The most distinctive residue of this site was a serine at the start of a helix. Its side chain and backbone both faced the binder, with greasy residues on one side and a row of acids further along. The target was a phosphopantetheine-binding protein from Dactylosporangium; in this family, a serine at the start of a helix typically carries the phosphopantetheine arm.

The binder was a nanobody, numbered here straight along the chain rather than by an antibody scheme. Every structure was modelled, and every verdict on binding was a prediction drawn from how good the modelled interface looked; nothing was measured.

Target sequence: MSVDVERDALREELFAMVSRSTGGALESGESFGVATEFPDTGMTSISYLELIDGLETKYGVVVDLESDGLRLTSIDKVVDFLLEQGVAA
Starting nanobody: QVQLQESGGGLVQAGGSLRLSCAASGTTSDFVLGGWYRQAPGKQREWVAGILGNFFADYADFVKGRFTISRDNAKNTVFLQMNSLKPEDTAVYYCNRARRRRRDDFVPWGKGTQVTVSS

Folding the sequences together gives this model.
């Protein structure tokens, strides 16, 4: 499976996770894409932490919130992190 | 071990303002302070506000835009600006990490700072 296909699969999964963490407030589209910064969307600290908790549960990764979690501020930044951790879609 | 020291509390009249501060010291493993909590006599400690980085701030409904959480750039200090204070805001205020759903990685609580709002 090519890296581009793996990226697209992870992106799709992450959009679903963000939708769930925000109660449907953020959905993929013109105003929310793979490079959109979560802080620019009005995402709350509770929703962001729910996303981080979901990443740990679904992918088995450990996110150090003090050093790593504050860098994970867009879909593609999260994809890059997951690929660094060896996660496959 | 991280040690937390809250300050800035006091006695104020209803409608008044206070600015709370929290400093973290101890362990070399720095971390992001990001939560304010409070406990009134006979009640459980409750979450008041959270902040992550410079961007993700949120608040309990009962503060209704009266409180503002902020962080120092040095990342060892967090603040709570409290405006339009009401008698029901009377409590000991504590700081710690931001609230998290799946795990509770709070460091040992400090002594807190007393806020007393008279009518």
């Amino acid at each position: 499976m090519s890296v581009d296909v793996e990226r697209d699969a992870l992106r799709e999964e992450l959009f679903a996770m963000v939708s769930r963490s925000t109660g449907g407030a953020l959905e993929s589209g013109e105003s929310f894409g793979v490079a959109t910064e979560f802080p620019d969307t009005g995402m709350t600290s509770i929703s962001y932490l729910e996303l981080i908790d979901g990443l740990e549960t679904k992918y088995g990764v450990v996110v150090d919130l003090e050093s790593d979690g504050l860098r994970l501020t867009s879909i593609d930044k999260v994809v890059d992190f997951l690929l660094e951790q060896g996660v496959a879609a | 071990q991280v040690q937390l020291q809250e300050s800035g509390g006091g006695l104020v009249q209803a409608g008044g303002s206070l600015r709370l501060s929290c400093a973290a010291s101890g362990t070399t493993s720095d971390f992001v302070l990001g939560g304010w909590y409070r406990q009134a006599p006979g009640k459980q400690r409750e979450w008041v506000a959270g902040i992550l980085g410079n961007f993700f701030a949120d608040y309990a409904d009962f503060v209704k835009g009266r409180f503002t959480i902020s962080r120092d750039n040095a990342k060892n200090t967090v603040f709570l600006q409290m405006n339009s204070l009401k008698p029901e805001d009377t409590a000991v205020y504590y700081c710690n990490r931001a609230r998290r759903r799946r795990r509770d990685d709070f460091v040992p609580w400090g002594k807190g700072t007393q806020v007393t709002v008279s009518s």

The serine is S45 of the target. Beside it lay P39, M43, I46, Y48 and L49, with L65 and L70 on a neighbouring stretch. The acids were E50, D53, E56 and E66. In the starting model, the binder's CDR2 covered the serine end: F56 spread over P39, M43 and Y48, while D58 hydrogen-bonded to S45. Its CDR3 brought a run of arginines to the acids, R100 pairing with D53 and R103 with E56.

## Mutant 1: F55Y and R103Y

F55Y with R103Y: probably a neutral change, by prediction. The working design stayed as it was. In CDR2, F55 had rested on the target's P39, and Y55 did the same, as might be expected of two aromatics of similar size. In CDR3, R103 had formed a salt bridge with E56, whereas Y103 only grazed D53. Neighbouring R102 also lost its contact with D53 and its hydrogen bond to T57. The contacts don't show why these losses cost so little.

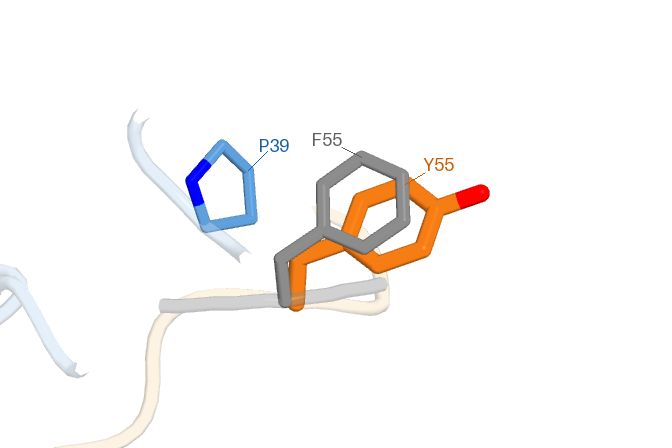
Close-up of F55Y beside the target's P39, with the old side chain in gray, the new one in orange and target residues in blue. Only one of the repeated predictions is pictured each time, with dashes for its possible hydrogen bonds; the text goes by what most predictions agree on, which may be fewer bonds.

## Mutant 2: F56Y and R103I

This pair was predicted to bind the target more tightly than the working design, and both substitutions were carried forward. At 56 in CDR2, the phenylalanine had packed against F38, P39, M43, T44, S45 and Y48. The tyrosine kept P39, M43, S45 and Y48 and added a hydrogen bond to the backbone of M43. At 103 in CDR3, the salt bridge with E56 gave way to packing on I46, L49 and E50. The binder also shifted, bringing L33 onto S45 and I46. A greasy side chain plausibly suited I46 and L49 better than a charged one, but the two substitutions were not separated.

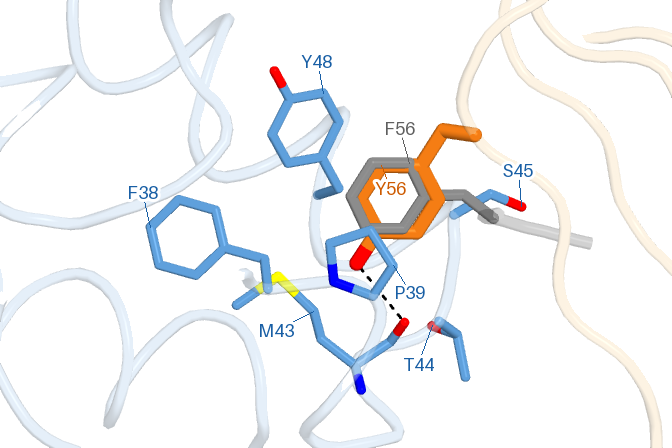
Close-up of F56Y with the target's F38, P39, M43, T44, S45 and Y48.

## Mutant 3: Y56F and R101G

Next to the working design, this mutant was predicted to bind the target far worse, so neither substitution was kept. Y56 had packed around P39 and Y48 and hydrogen-bonded to the backbone of M43. In CDR3, R101 had paired with E56 through its side chain and hydrogen-bonded to D53 through its backbone. The model could not place the mutant reliably, so its new contacts can't be read. Phenylalanine lacks tyrosine's hydroxyl and glycine has no side chain to pair with an acid; either loss may have contributed.

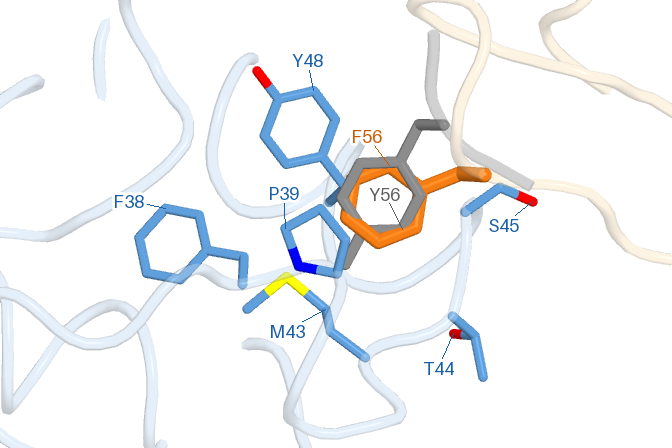
Close-up of Y56F with the target's F38, P39, M43, T44, S45 and Y48.

## Mutant 4: F31Y and R101H

As a binder of the target, this mutant was predicted to be better than the working design, and it took its place. Residue 31, in CDR1, had no steady contact with the target before or after. At 101, the histidine kept the backbone hydrogen bond to D53, rested against D53 and E56, and exchanged the arginine's salt bridge with E56 for a hydrogen bond. Histidine is polar enough to suit an acidic patch, though that alone doesn't explain a gain over arginine, and F31Y may have played a part.

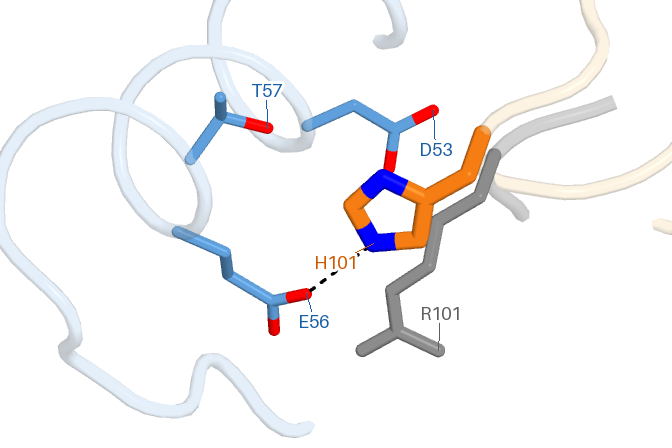
Close-up of R101H with the target's D53, E56 and T57.

## Mutant 5: F106P and V107T

The bond with the target was predicted to be stronger than in the working design, and both substitutions were carried forward. They sat late in CDR3, away from the main contacts: F106 had just brushed I46, P106 touched nothing steadily, and residue 107 had no steady contact either way. Elsewhere, Y56 picked up packing on M43 while L52 lost L65. These small exchanges don't account for the improvement.

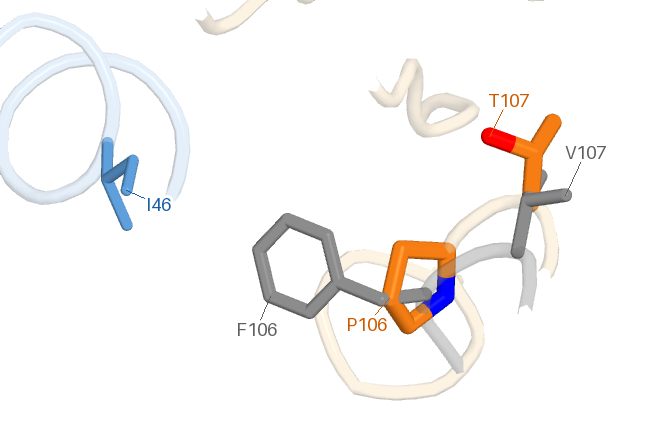
Close-up of F106P and V107T near the target's I46.

## Mutant 6: V32L and R100D

Placed in the working design, this pair was predicted to shift binding strongly in the wrong direction, and it was dropped. In CDR1, V32 had packed on L49 and L65; L32 lay against E66 instead. In CDR3, R100 had formed salt bridges with D53 and E56, hydrogen-bonded to the backbone of V63 and packed on L65. D100 held no steady contact. An acid facing acids was the likelier problem, though V32L was changed at the same time. L33 also came away from S45 and I46.

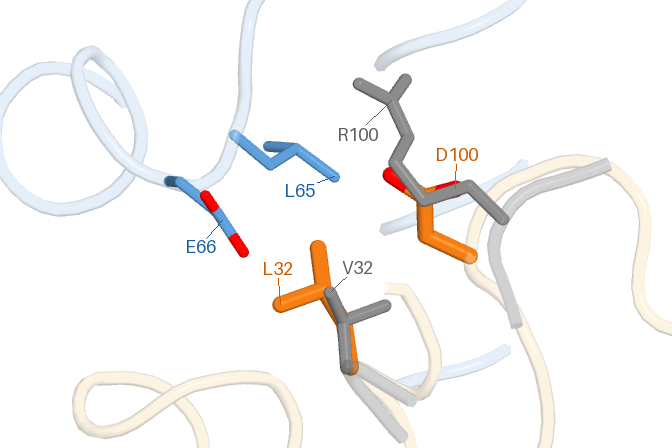
Close-up of V32L and R100D with the target's L65 and E66, the old binder laid onto the new pose.

## Mutant 7: F55H and D58K

F55H with D58K: probably a much worse binder, by prediction. The working design was unchanged. Both residues lie in CDR2. F55 had by now settled on L65, G69 and L70, while D58 packed on T44 and S45 and hydrogen-bonded to S45 through both its side chain and its backbone. With no reliable placement for the mutant, the replacements' contacts are unknown. Lysine reverses the charge at 58 and histidine is more polar than phenylalanine, so either could have disturbed its surroundings.

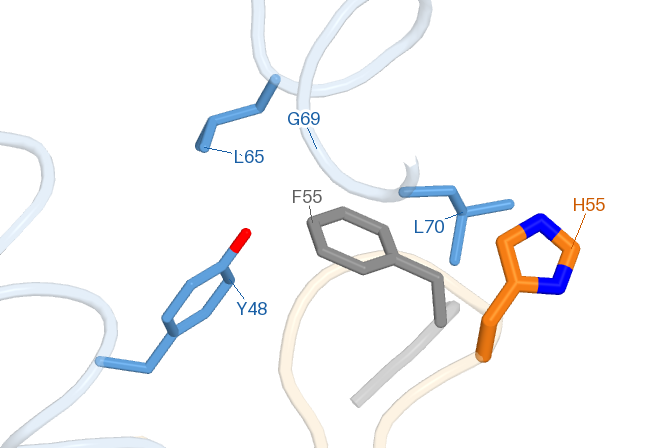
Close-up of F55H with the target's Y48, L65, G69 and L70, the mutant laid onto the earlier pose.

## Mutant 8: Y56I and I103M

This mutant was predicted to bind the target less tightly than the working design, and it was not kept. I56 still packed on P39, S45 and Y48 and reached F38, but the hydrogen bond to M43's backbone was gone. At 103, methionine kept L49 and lost E50. L33 let go of S45 and I46, while the framework's R71 gained a salt bridge with E66. Isoleucine has no polar group to replace the tyrosine's hydrogen bond, which may explain part of the drop.

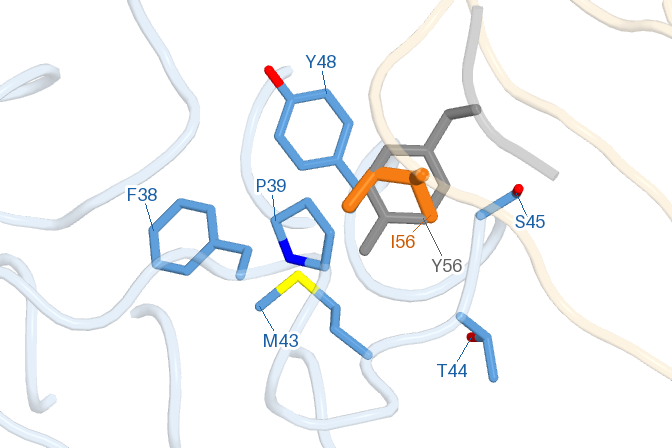
Close-up of Y56I with the target's F38, P39, M43, T44, S45 and Y48.

## Mutant 9: Y56E and R100E

Next to the working design, this mutant was predicted to bind far worse, and the design stayed as it was. E56 packed on T44 and hydrogen-bonded to S45 through its own backbone, but lost Y56's packing on P39, M43 and Y48. E100 gave up all of R100's contacts with D53, E56, V63 and L65. The binder shifted and L33 left S45 and I46. As an inference, a negative charge suited neither the greasy surface near 56 nor the acids near 100.

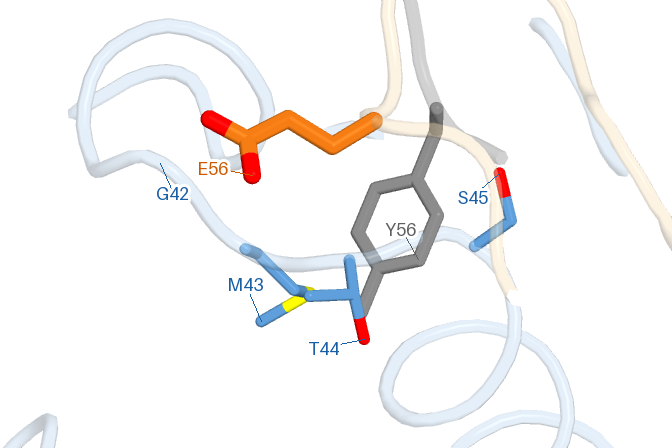
Close-up of Y56E with the target's G42, M43, T44 and S45, the old binder laid onto the new pose.

## Mutant 10: I51F and L52V

As a binder of the target, this mutant was predicted to be far worse than the working design, and it was set aside. In CDR2, I51 had merely brushed S45, while L52 packed on Y48 and L49. No dependable placement emerged for the mutant, so the contacts can't settle the cause. Phenylalanine is bulkier than isoleucine and valine is smaller than leucine, so the fit may have suffered at either position.

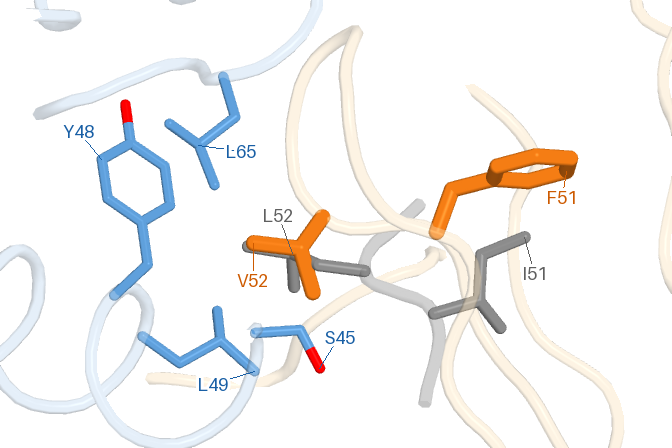
Close-up of I51F and L52V with the target's S45, Y48, L49 and L65.

## Mutant 11: V32D, L52M and Y56R

The bond with the target was predicted to be far weaker than in the working design, and none of the three substitutions was kept. V32 had packed on L49 and L65, L52 on Y48 and L49, and Y56 around P39 and Y48 with its hydrogen bond to M43's backbone. The model gave no trustworthy replacement contacts. Placing charge at 32 and 56, both greasy contacts, plausibly hurt, but three changes at once hide each one's share.

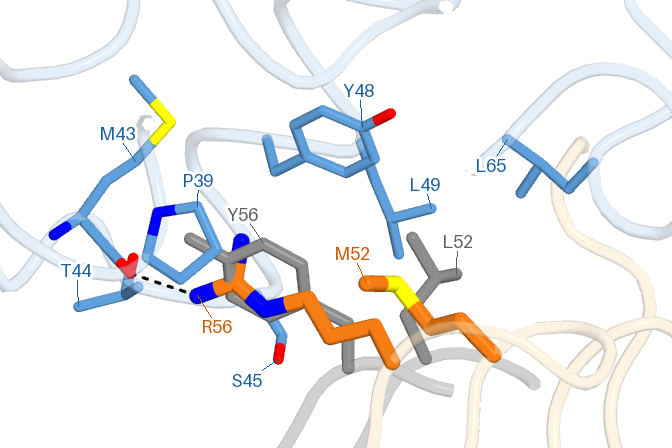
Close-up of L52M and Y56R with the target's P39, M43, T44, S45, Y48, L49 and L65.

## Mutant 12: L33F and L52E

Placed in the working design, this pair was predicted to shift binding strongly for the worse, and it was rejected. L33, in CDR1, had packed on S45, I46 and L49; L52 had covered Y48 and L49. Again the mutant could not be placed with confidence. A charged glutamate in place of leucine beside Y48 and L49 is a reasonable suspect, but the bulkier F33 can't be excluded.

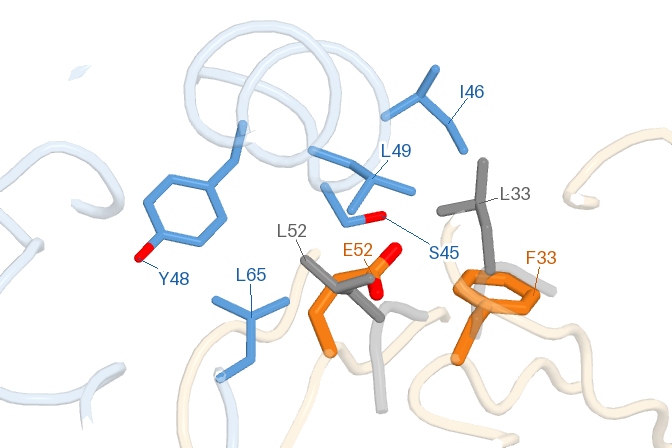
Close-up of L33F and L52E with the target's S45, I46, Y48, L49 and L65.

## Mutant 13: L33Y and Y56R

L33Y with Y56R: probably a worse binder, by prediction. The working design was kept. Y33 held S45 and I46 but lost L49. R56 kept only Y48, giving up P39, M43 and S45 along with the hydrogen bond to M43's backbone. New packing by W47 on T44, F55 on E66 and I103 on I46 didn't make up the difference. Arginine's charge probably suited this mostly greasy pocket less well than tyrosine's ring.

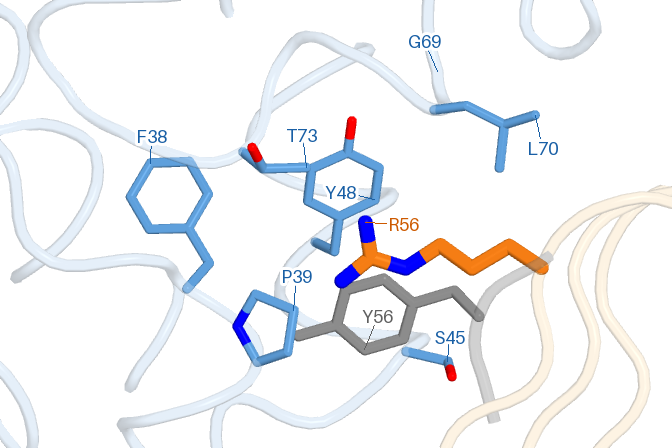
Close-up of Y56R with the target's F38, P39, S45, Y48, G69, L70 and T73.

## Mutant 14: S29A and H101G

This mutant was predicted to bind the target less tightly than the working design, and it was not carried forward. Residue 29, in CDR1, had no steady contact in either version. H101 had hydrogen-bonded to E56 and, through its backbone, to D53; G101 only skimmed D53. With no side chain, glycine could not replace the bond to E56, the likeliest reason for the drop.

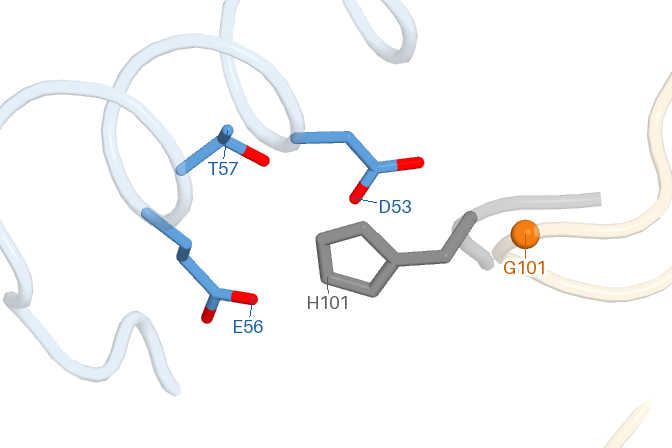
Close-up of H101G with the target's D53, E56 and T57.

## Mutant 15: V32K, A98I and R100S

Next to the working design, this mutant was predicted to bind the target better, and all three substitutions were carried forward. K32 kept V32's packing on L49 and L65 and added a salt bridge with E56. In CDR3, I98 packed on L49, which A98 had not reached. S100 gave up R100's salt bridges and only grazed D53. Elsewhere, the framework's K75 paired with E66, L52 regained L65 and F55 reached Y48. The new lysine may have made up for the lost arginine, but the three changes were not tested apart.

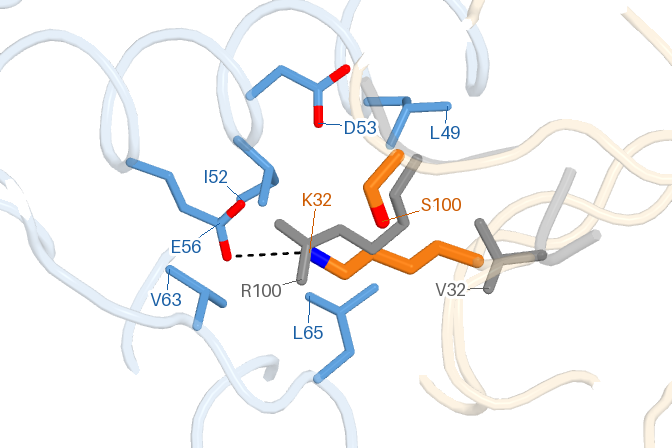
Close-up of V32K and R100S with the target's L49, I52, D53, E56, V63 and L65.

## Mutant 16: D58Y and S100R

As a binder of the target, this mutant was predicted to be far worse than the working design, which stayed in place. D58 had packed on T44 and S45 and hydrogen-bonded to S45's side chain and backbone. S100 had barely met D53. The mutant had no reliable placement, so its contacts can't explain the fall. Tyrosine is larger than aspartate and lacks its charge, a plausible handicap beside S45.

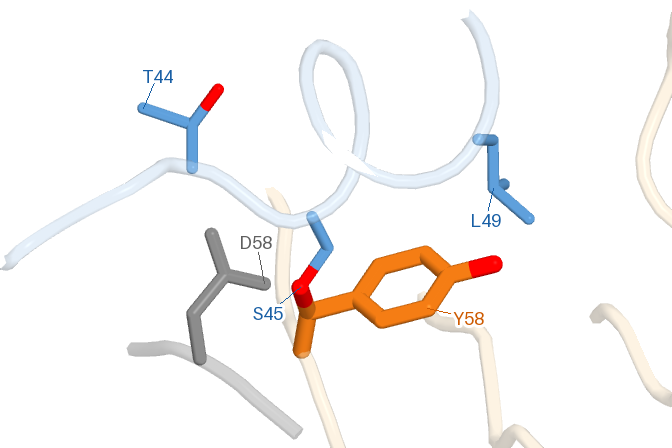
Close-up of D58Y with the target's T44, S45 and L49.

## The overall best

The mutant carrying V32K, A98I and R100S remained the best of all, and was predicted to bind far better than the starting nanobody. It also kept F31Y, F56Y, R101H, R103I, F106P and V107T.

Final nanobody: QVQLQESGGGLVQAGGSLRLSCAASGTTSDYKLGGWYRQAPGKQREWVAGILGNFYADYADFVKGRFTISRDNAKNTVFLQMNSLKPEDTAVYYCNRIRSHRIDDPTPWGKGTQVTVSS

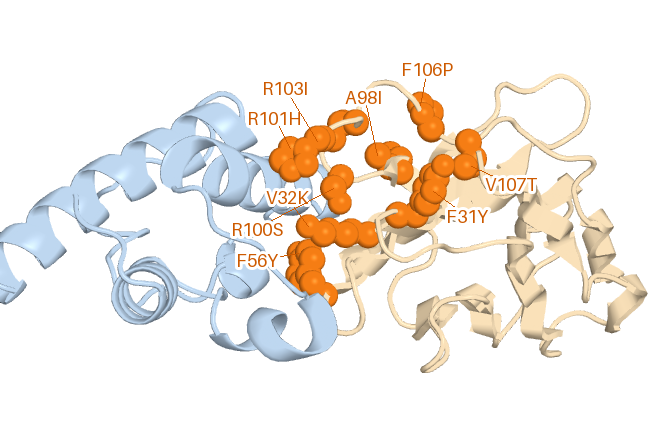
The whole final complex, with the target in pale blue, the binder in pale orange and the side chains that differ from the start as orange spheres.

## What this target wants from a binder

The predictions favored a binder that treats the site as two surfaces. Around S45, they favored tyrosine at 56, which packs on P39 and Y48 and hydrogen-bonds to M43's backbone. Phenylalanine, isoleucine, glutamate and arginine there all came with weaker predictions, though always alongside another change. Aspartate at 58 served S45 itself, and both lysine and tyrosine in its place went with large predicted losses.

The greasy surface of I46, Y48, L49 and L65 favored leucine at 33 and 52 and isoleucine at 103; every replacement tried for these in the working design fell in a mutant predicted to be worse. At 55, a large aromatic looked suitable: tyrosine was part of a neutral pair, histidine of a much worse one.

Towards D53 and E56, the predictions favored a polar side chain at 101 that can reach E56. Histidine was in a better mutant, and glycine in two worse ones. Lysine at 32 offered both packing and a salt bridge. Position 100 tolerated serine once lysine was at 32, but whether arginine would do better there remains open, since its return came with D58Y.

What to avoid follows from the same pattern: acids at 32 or 100, facing the target's own acids; charge at 52 or 56; and loss of the aspartate at 58. The gains that came with changes at 31, 106 and 107 have no clear explanation in the contacts, so they are weaker guides for a new design.